# Editing an antibody Fv against ribosomal protein uS8

The target is small ribosomal subunit protein uS8 from Nitrosopumilus maritimus.

Target sequence: MPATNILANLFVTLYNNETRRKGECTILPTSKLGIEVLKTLQKDGYIGEFEHIDDKRGGKFKIKLLAKITKCGAISPRFKVKTDEFNNWEQQYLPAYDRGMLLVTTNQGVMSHHEATQKGIGGFLIGYVY

Starting Fv, with heavy (HC) and light (LC) chains each numbered sequentially: VH: QVQLVQSGAEVKKPGASVKVSCKASGYTFTRNIMNWMRQAPGQGLEWMGWILGNGSKATYADKFQGRVTFTLDTSISTAYMELSRLRSDDTAVYYCARSKFDEPTGSSYIDIWGQGTLVTVSS VL: DVVMTQSPLSLPVTLGQPASISCRSSQSLLYLDVNNQLHWYLQKPGQSPQLLIYLASKRASGVPDRFSGSGSGTDFTLKISRVEAEDVGVYYCMQALEEHFTFGQGTKLEIK

Backbone model:
């Protein structure tokens, strides 16, 4: 059974468990993209520590929640974003100036739009959190 | 209720320009994407590009790059498409259509179309 | 450029019989293992196009149950379980994988 909607499942699981005020959640199956997304969320303080648990069925993540996520989700179509265009897209998906972040795939991996702006690189929008 | 109302039919000569308007109502204009399509007589639909509702970014299909410009007047919730250096093969019905952001799926997709504007280019 | 190929281009159908329209893309439309970026539109005679199916399989508001979409990746199908007179028109698939969109050629459905 192919693992469709892995990224959507990651965001839905994070959102649902934050809404229920849980201190942790588990996400399965794992993916390389999922690891990069979780690292980005952790780097910007939206989640705490997470660990990869090898269960021989695609693995799972155990994630510490910090009650920092009001909303998160995937973004489609795959919009291309040039280095000077991130502010345009903040207005589409984020609730206010300087609140939240966009998740961007770049040739250097997944990062926040803040980091992509700082590095002067573009990419493609894949999600949001706030 | 969401509605897109376009300007009336136009007749132009080759080499001229045309500007079609699309007035939106029933939704937050500035937080949605506006698309433009055309359809030549007896032919299929052709995507021309889109513009963000705040006017800050537009994207054009390669075929139209350099000849088409999308603009907005957000104070009256109106989008404009201007096509320059018209040729007879630009004769078509031109449509505006908004992309809805569907929060449960995180997706944007075209859901509502204007009534269309016939532009005829003839000598 | 993502090329969309529909078949058949002309589809005569007897009232009450099923109809099936195929749409094939030159690239996978499955975005981030989340959603297939494929939408179906119906243009009835003399009207603007209207949304039927979004994200390959989800029916738009007000679209009857007899319409269904399926498929993933590069191959997609729109099915009408029992064709009615009001289903006449031209059906288009459209890919929206990235910021440049493309339509298929259209399939003209008519009652024979």
């Amino acid at each position: 059974m192919p693992a469709t909607n892995i990224l959507a499942n990651l965001f839905v699981t994070l959102y649902n468990n934050e809404t229920r005020r849980k201190g942790e959640c588990t996400i399965l199956p794992t993916s390389k993209l999922g690891i990069e997304v979780l690292k980005t969320l952790q780097k910007d303080g939206y989640i705490g520590e997470f660990e990869h648990i090898d269960d021989k069925r695609g693995g799972k993540f155990k994630i510490k929640l910090l009650a920092k996520i009001t909303k998160c989700g995937a973004i489609s179509p795959r919009f291309k974003v040039k280095t000077d265009e991130f502010n345009n897209w903040e207005q589409q998906y984020l609730p206010a100036y300087d609140r939240g972040m966009l998740l961007v795939t770049t040739n250097q991996g997944v990062m926040s739009h803040h980091e992509a702006t700082q590095k002067g690189i573009g990419g493609f929008l894949i999600g949001y959190v706030y | 209720q969401v509605q897109l109302v376009q300007s009336g039919a136009e007749v132009k000569k080759p080499g001229a320009s045309v500007k079609v308007s699309c007035k939106a109502s029933g939704y937050t204009f500035t937080r949605n994407i506006m698309n433009w399509m055309r359809q030549a007589p007896g032919q299929g639909l052709e995507w021309m590009g889109w513009i963000l509702g705040n006017g800050s970014k537009a994207t054009y299909a390669d075929k139209f790059q350099g000849r088409v410009t999308f603009t907005l007047d957000t104070s009256i919730s109106t989008a404009y498409m201007e096509l320059s250096r018209l040729r007879s093969d630009d004769t078509a019905v031109y449509y505006c259509a908004r992309s809805k952001f569907d929060e449960p799926t995180g997706s944007s997709y075209i859901d509502i179309w204007g009534q269309g504007t016939l532009v005829t280019v003839s000598s | 450029d993502v090329v969309m190929t529909q078949s058949p281009l002309s589809l005569p159908v007897t009232l009450g019989q099923p109809a099936s329209i195929s749409c094939r893309s030159s690239q996978s439309l499955l975005y981030l293992d989340v959603n297939n970026q494929l939408h179906w539109y119906l243009q009835k005679p003399g009207q603007s196009p209207q949304l039927l199916i979004y994200l390959a399989s989800k029916r738009a508001s007000g679209v009857p149950d007899r319409f269904s979409g399926s498929g993933s990746g590069t191959d997609f199908t729109l099915k009408i379980s029992r064709v009615e007179a009001e289903d006449v028109g031209v059906y288009y698939c459209m890919q929206a994988l990235e910021e440049h969109f493309t339509f298929g050629q259209g399939t003209k459905l008519e009652i024979k």

Nothing here is measured, as all structures and effects on binding are computed predictions.

## LC Leu32Phe

What does LC Leu32Phe do in CDR-L1? It is predicted to be tolerated, and the starting Fv remains the working design. Leucine lies against target Leu7, Leu33 and Ile126. Phenylalanine keeps the last two and exchanges Leu7 for Arg78 and Thr105, apparently an even trade.

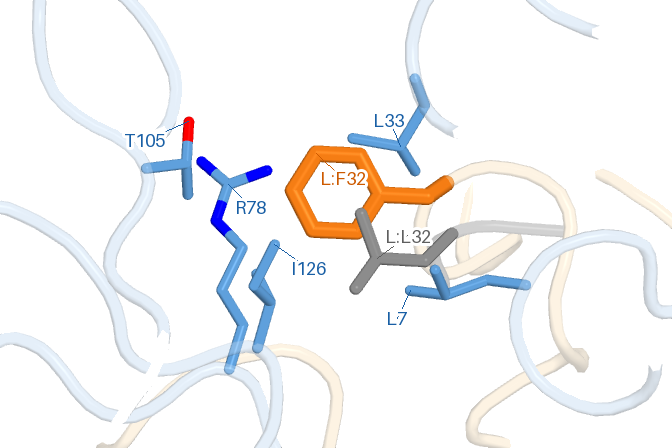
LC Leu32Phe near target Leu7, Leu33 and Ile126, with the old side chain gray, the new one orange and target residues blue. Here and below, any dashes link polar atoms that lie close in one sampled model; the discussion ignores those that don't recur across predictions.

## HC Glu103Pro

How does HC Glu103Pro fare in CDR-H3? The mutant ranks about the same and is set aside. Glutamate forms a salt bridge with target Lys71, which proline only grazes, so that charge pair seems dispensable.

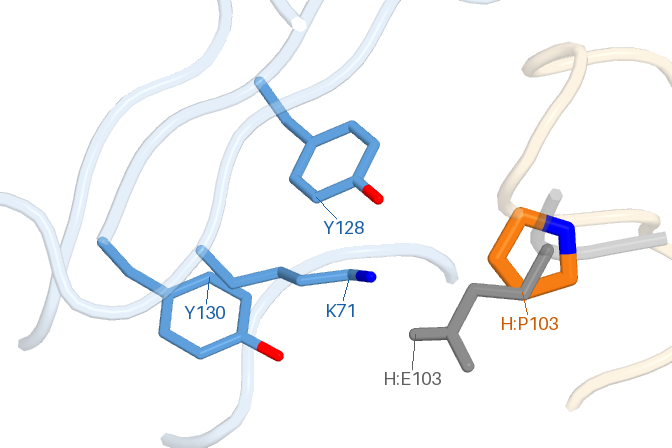
HC Glu103Pro near target Lys71, Tyr128 and Tyr130.

## HC Ile33Leu and LC Asn35Leu

What follows from HC Ile33Leu with LC Asn35Leu? The pair is predicted to weaken binding. HC residue 33 still meets target Phe79, and LC residue 35 stays peripheral. Nearby, CDR-L1 gains target Ala3 and Thr4 while LC Val34 loses Leu7, but these shifts offer no clear explanation.

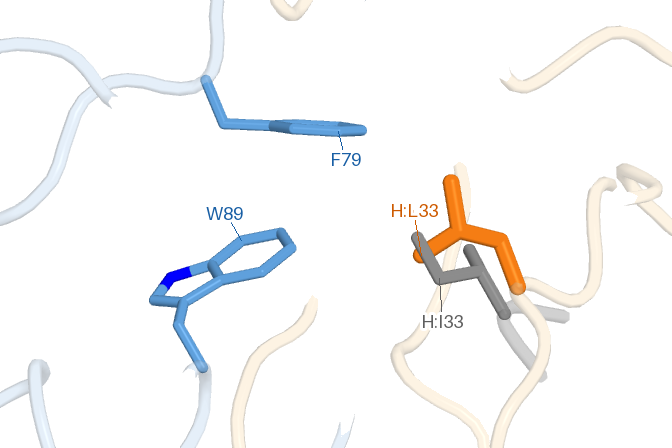
HC Ile33Leu beside target Phe79 and Trp89.

## HC Ser56Thr, HC Gly106Tyr, LC Leu97Asp and LC Glu98Trp

Where do HC Ser56Thr, HC Gly106Tyr, LC Leu97Asp and LC Glu98Trp leave the design? It ranks lower. The tyrosine reaches target Ile75, Tyr93 and Tyr128, and the aspartate takes over the Arg78 salt bridge from LC residue 98. However, the threonine lacks serine's side-chain hydrogen bond to target Asn88, and HC Lys57 loses its bond to Lys80. Such losses may outweigh the added packing.

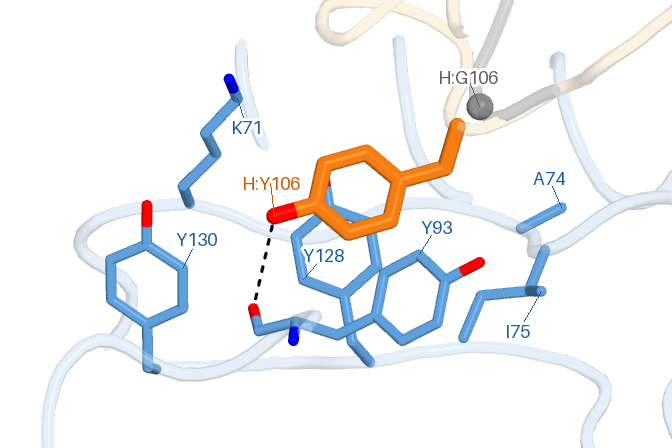
HC Gly106Tyr among target Ile75, Tyr93 and Tyr128.

## HC Lys57Tyr and LC Tyr31Trp

What happens with HC Lys57Tyr and LC Tyr31Trp? They are predicted to diminish binding slightly. The lysine's salt bridge to target Glu85 and hydrogen bond to Lys80 disappear. Tryptophan rests on target Arg78 and Phe124 but lacks the hydroxyl that bonds to the Ile75 and Leu125 backbone. Either edit could be responsible.

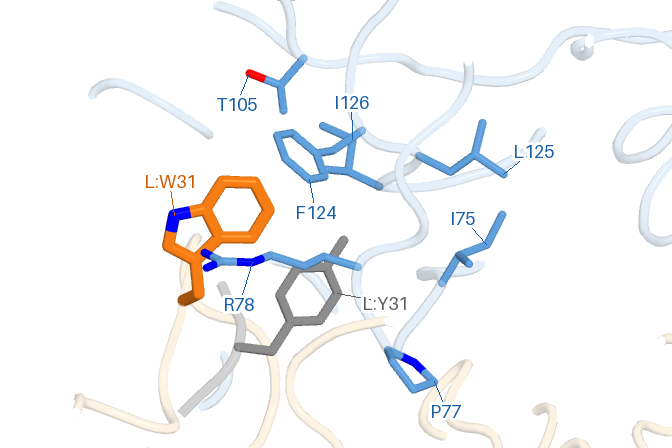
LC Tyr31Trp near target Ile75, Arg78, Phe124 and Leu125.

## HC Gly53Tyr and LC Leu32Ile

How do HC Gly53Tyr and LC Leu32Ile affect the ranking? It hardly moves, and neither is kept. Tyrosine adds a hydrogen bond to target Gln91, while isoleucine retains Leu33 but gives up Leu7 and Ile126. Gain and loss may cancel.

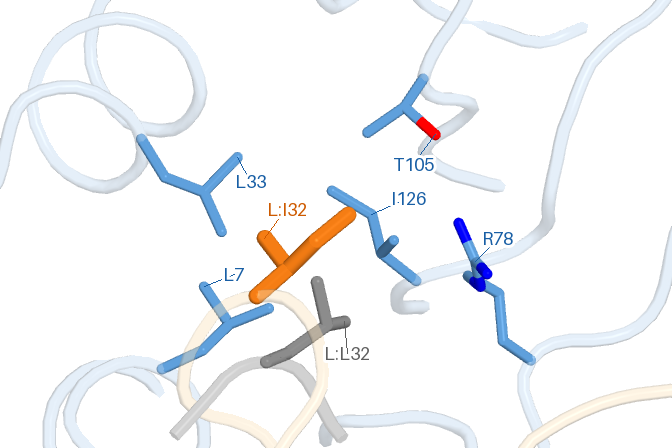
LC Leu32Ile beside target Leu7, Leu33 and Ile126.

## HC Trp50Leu, HC Glu103Gln, HC Ser107Thr and LC Tyr31Asp

What comes of HC Trp50Leu, HC Glu103Gln, HC Ser107Thr and LC Tyr31Asp? The set is predicted to be tolerated, but is not adopted. Leucine gives up tryptophan's packing against target Phe79 and Trp89. Aspartate trades tyrosine's contacts for a salt bridge with target Arg78, and glutamine bonds to Tyr128, which may compensate.

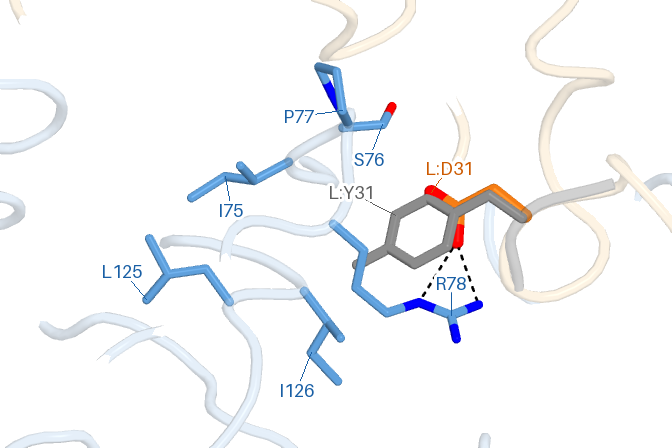
LC Tyr31Asp near target Ser76, Pro77 and Arg78.

## HC Lys57His, HC Ser107Leu, LC Tyr31Glu and LC Asp33Ser

How does a mutant with HC Lys57His, HC Ser107Leu, LC Tyr31Glu and LC Asp33Ser compare? It ranks level with the working design, which stays. Histidine loses the salt bridge to target Glu85, leucine the bond to Ser76, and serine the backbone bonds to Asn5 and Ile6. Glutamate perhaps offsets this by engaging target Ser76 and the positively charged Arg78.

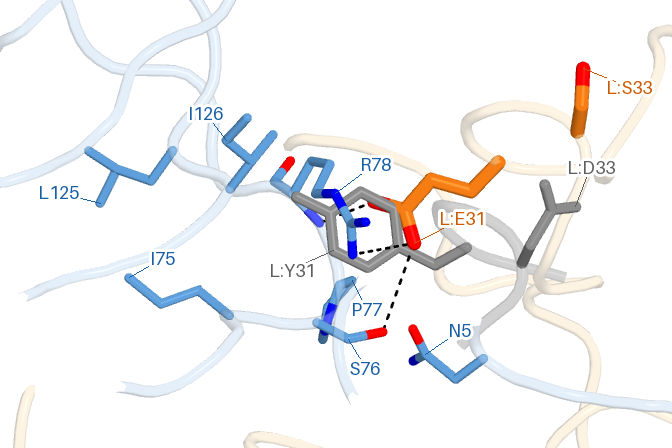
LC Tyr31Glu and LC Asp33Ser near target Asn5, Ser76 and Arg78.

## HC Ile33Leu and LC Val34Ile

What about HC Ile33Leu with LC Val34Ile? Predicted binding is essentially unchanged, and neither is retained. Both conservative swaps preserve their packing, against target Phe79 and against Leu7 and Ala8 respectively. New backbone bonds to target Thr4 bring no evident benefit.

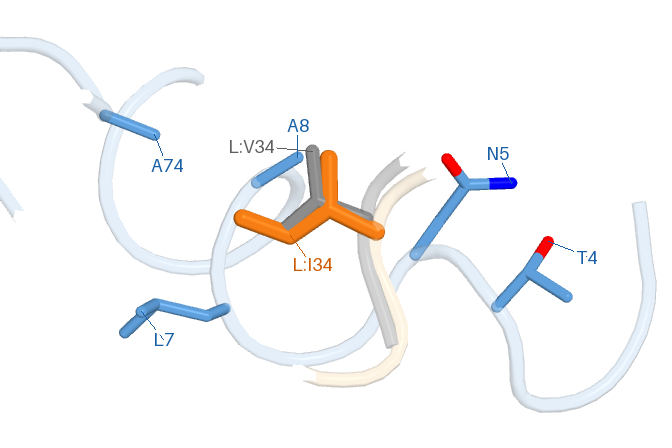
LC Val34Ile beside target Thr4, Leu7 and Ala8.

## HC Glu103Pro, HC Pro104Gly, LC Val34Leu and LC Gln37Arg

What is the effect of HC Glu103Pro, HC Pro104Gly, LC Val34Leu and LC Gln37Arg? Together they are predicted to impair binding. Leucine meets target Asn5 in place of Leu7 and Ala8. Arginine keeps a hydrogen bond to target Ser76, but HC Ser107 loses its own. Glycine might also loosen CDR-H3, though no single cause is isolated.

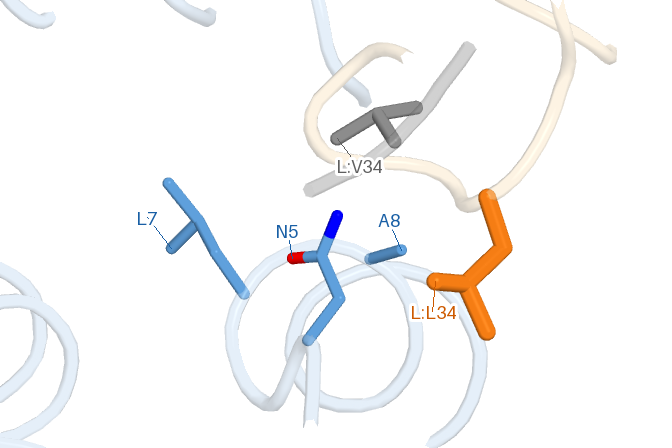
LC Val34Leu near target Asn5, Leu7 and Ala8.

## HC Ser107Thr

How does HC Ser107Thr fare alone? It ranks slightly higher and becomes the working design. Both side chains hydrogen-bond to target Ser76, so contacts do not explain the gain. Threonine's branching may help steady CDR-H3.

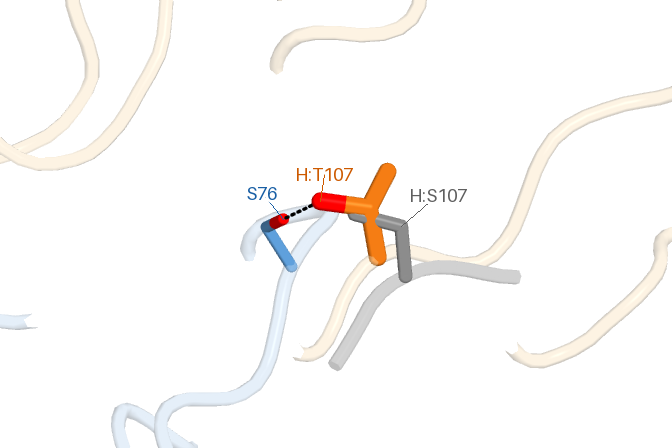
HC Ser107Thr beside target Ser76.

## HC Ser108Phe

What does HC Ser108Phe do one position along? It is predicted to be damaging. The backbone bond to target Ser76 survives and the ring reaches Phe79 and Tyr93, but HC Arg31 loses its bond to the Gln91 backbone. The extra bulk may disturb the neighboring fit.

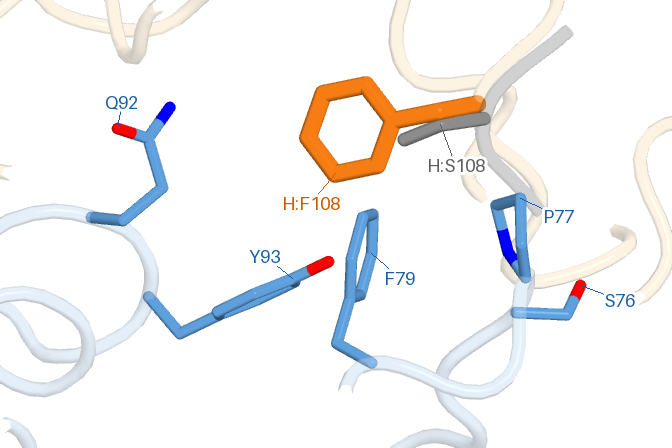
HC Ser108Phe among target Ser76, Phe79 and Tyr93.

## LC Val34Gly, LC Gln37Thr, LC Ser57Thr and LC Glu98Asp

What follows from LC Val34Gly, LC Gln37Thr, LC Ser57Thr and LC Glu98Asp? They are predicted to boost binding, and all enter the working design. By this stage LC Val34 only skims the target, so glycine sacrifices little. LC Thr37 loses the bond to target Ser76, LC Thr57 has no lasting contact, and LC Asp98 keeps the Arg78 salt bridge. CDR-L1 gains packing against target Ala74 and Ile75, perhaps because smaller side chains let it settle, but the credit belongs to the set.

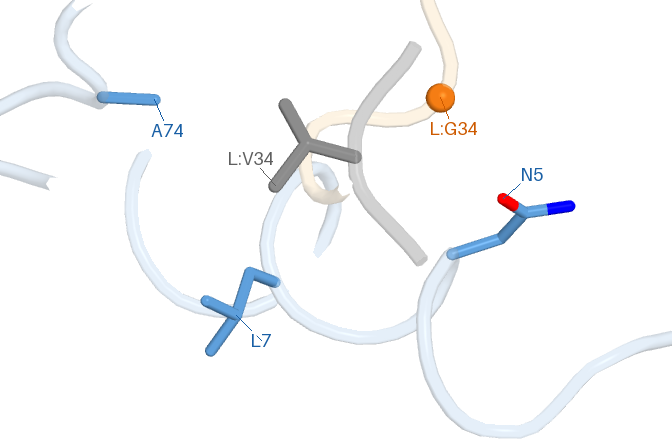
LC Val34Gly near target Asn5, Leu7 and Ala74.

## HC Ser56Thr

How does HC Ser56Thr compare in CDR-H2? It is predicted to be tolerated, and serine stays. Both residues lie against target Asn88, and the mutant's added backbone hydrogen bond there makes no apparent difference.

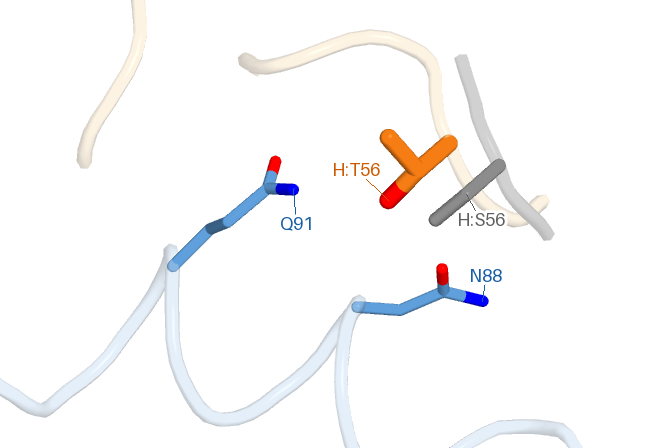
HC Ser56Thr beside target Asn88 and Gln91.

## HC Ser56Thr and HC Glu103Pro

What happens when HC Ser56Thr joins HC Glu103Pro? The ranking holds steady, as does the working design. Threonine gains a hydrogen bond to target Asn88, while proline drops the backbone bond that glutamate now makes to Tyr128, possibly a balanced exchange.

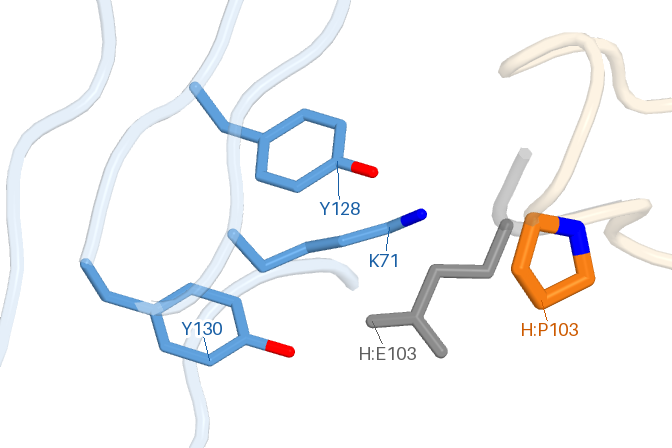
HC Glu103Pro near target Lys71 and Tyr128.

## LC Glu99Trp

What does LC Glu99Trp do in CDR-L3? It is predicted to weaken binding greatly. Glutamate hydrogen-bonds to the backbone of target Lys80, whereas tryptophan bonds to that of Pro77 and presses against Pro77 and Phe79. The heavy chain meanwhile loses contacts with target Asn88, Gln91 and Gln92, suggesting that the large ring shifts the Fv against that helix.

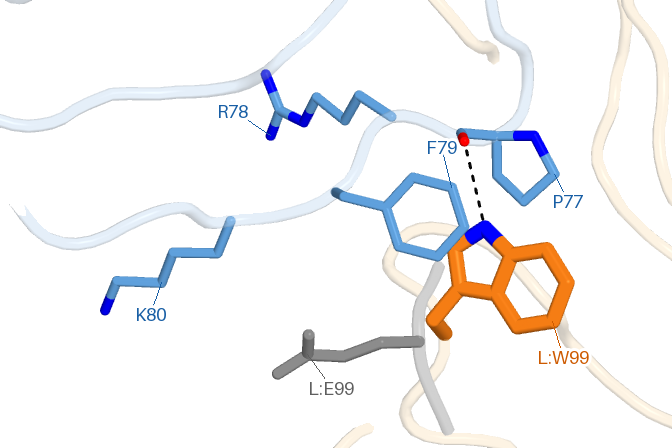
LC Glu99Trp near target Pro77, Phe79 and Lys80.

## HC Ala58Thr, HC Glu103Pro, HC Thr107Ser and LC Thr37Gln

Where do HC Ala58Thr, HC Glu103Pro, HC Thr107Ser and LC Thr37Gln lead? The mutant ranks lower. The first two edits leave their own contacts unchanged, and the last two restore starting residues along with their hydrogen bonds to target Ser76. Yet HC Lys57 and LC Glu99 both release the target Lys80 backbone, which may matter more.

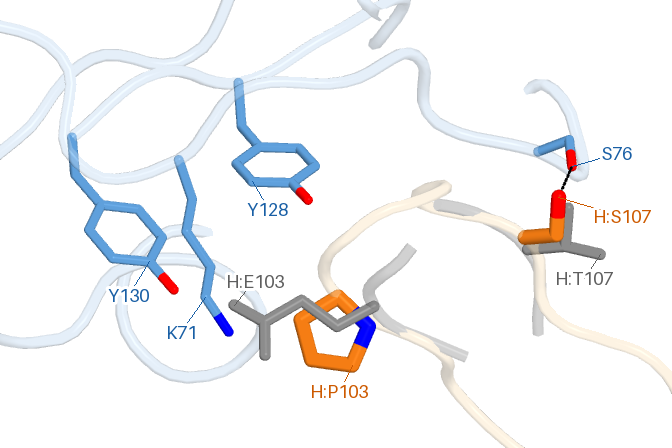
HC Glu103Pro and HC Thr107Ser near target Lys71, Ser76 and Tyr128.

## HC Glu103Pro and LC Ala96Met

What comes of HC Glu103Pro with LC Ala96Met? The pair is predicted to strengthen binding and is carried forward. Proline keeps the backbone bond to target Tyr128, and methionine's flexible, nonpolar side chain settles against Pro77, which alanine scarcely reaches. Since the proline is neutral alone in the starting Fv and again with HC Ser56Thr, methionine is the likelier contributor, though it is never tried alone.

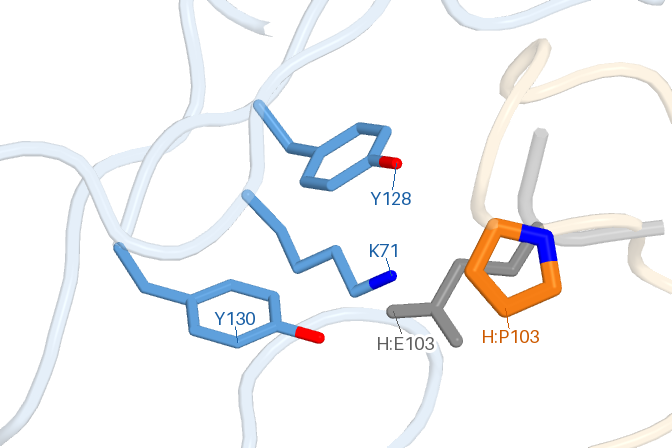
HC Glu103Pro beside target Lys71, Tyr128 and Tyr130.

## The final design and what the predictions favor

This last mutant is the best overall and ranks far higher than the start, with a confidently predicted interface. It carries HC Glu103Pro and Ser107Thr, plus LC Val34Gly, Gln37Thr, Ser57Thr, Ala96Met and Glu98Asp.

Final sequence: VH: QVQLVQSGAEVKKPGASVKVSCKASGYTFTRNIMNWMRQAPGQGLEWMGWILGNGSKATYADKFQGRVTFTLDTSISTAYMELSRLRSDDTAVYYCARSKFDPPTGTSYIDIWGQGTLVTVSS VL: DVVMTQSPLSLPVTLGQPASISCRSSQSLLYLDGNNTLHWYLQKPGQSPQLLIYLATKRASGVPDRFSGSGSGTDFTLKISRVEAEDVGVYYCMQMLDEHFTFGQGTKLEIK

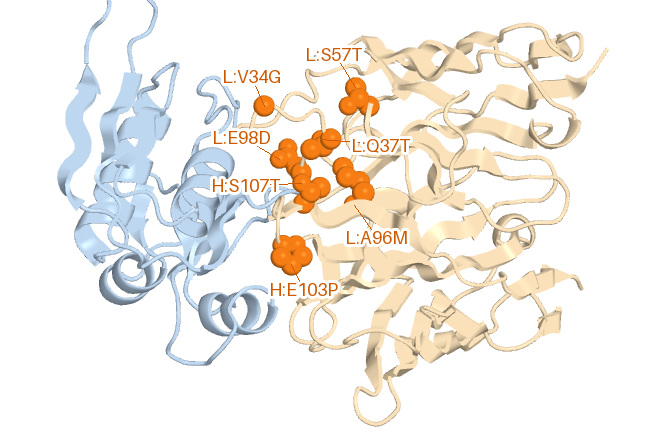
The final complex, with the target pale blue, the binder pale orange and side chains that differ from the start as orange spheres.

The predictions favor a binder that follows the target loop from Ile75 to Lys80. HC Gly106 and HC Ser108 pair their backbones with Ser76, and LC Leu97 does so with Arg78. HC Lys57 and LC Glu99 hydrogen-bond to the Lys80 backbone. Target Arg78 suits an acidic partner such as LC Asp98, and Pro77 suits nonpolar ones, LC Met96 and LC Phe101. Threonine is slightly preferred to serine at HC 107, while small residues at LC 34 and 37 are favored as part of a set.

Around this loop, hydrophobic HC Ile33, Trp50 and Leu52 cover target Phe79 and Trp89, HC Phe101 meets Tyr93 and Tyr128, and LC Leu32 meets Leu7, Leu33 and Ile126. Polar HC Arg31, Asn54 and Ser56 hold the target helix from Asn88 to Gln92.

The predictions argue against large aromatic residues at HC 108 and especially LC 99, where new local packing comes with lost hydrogen bonds to that helix.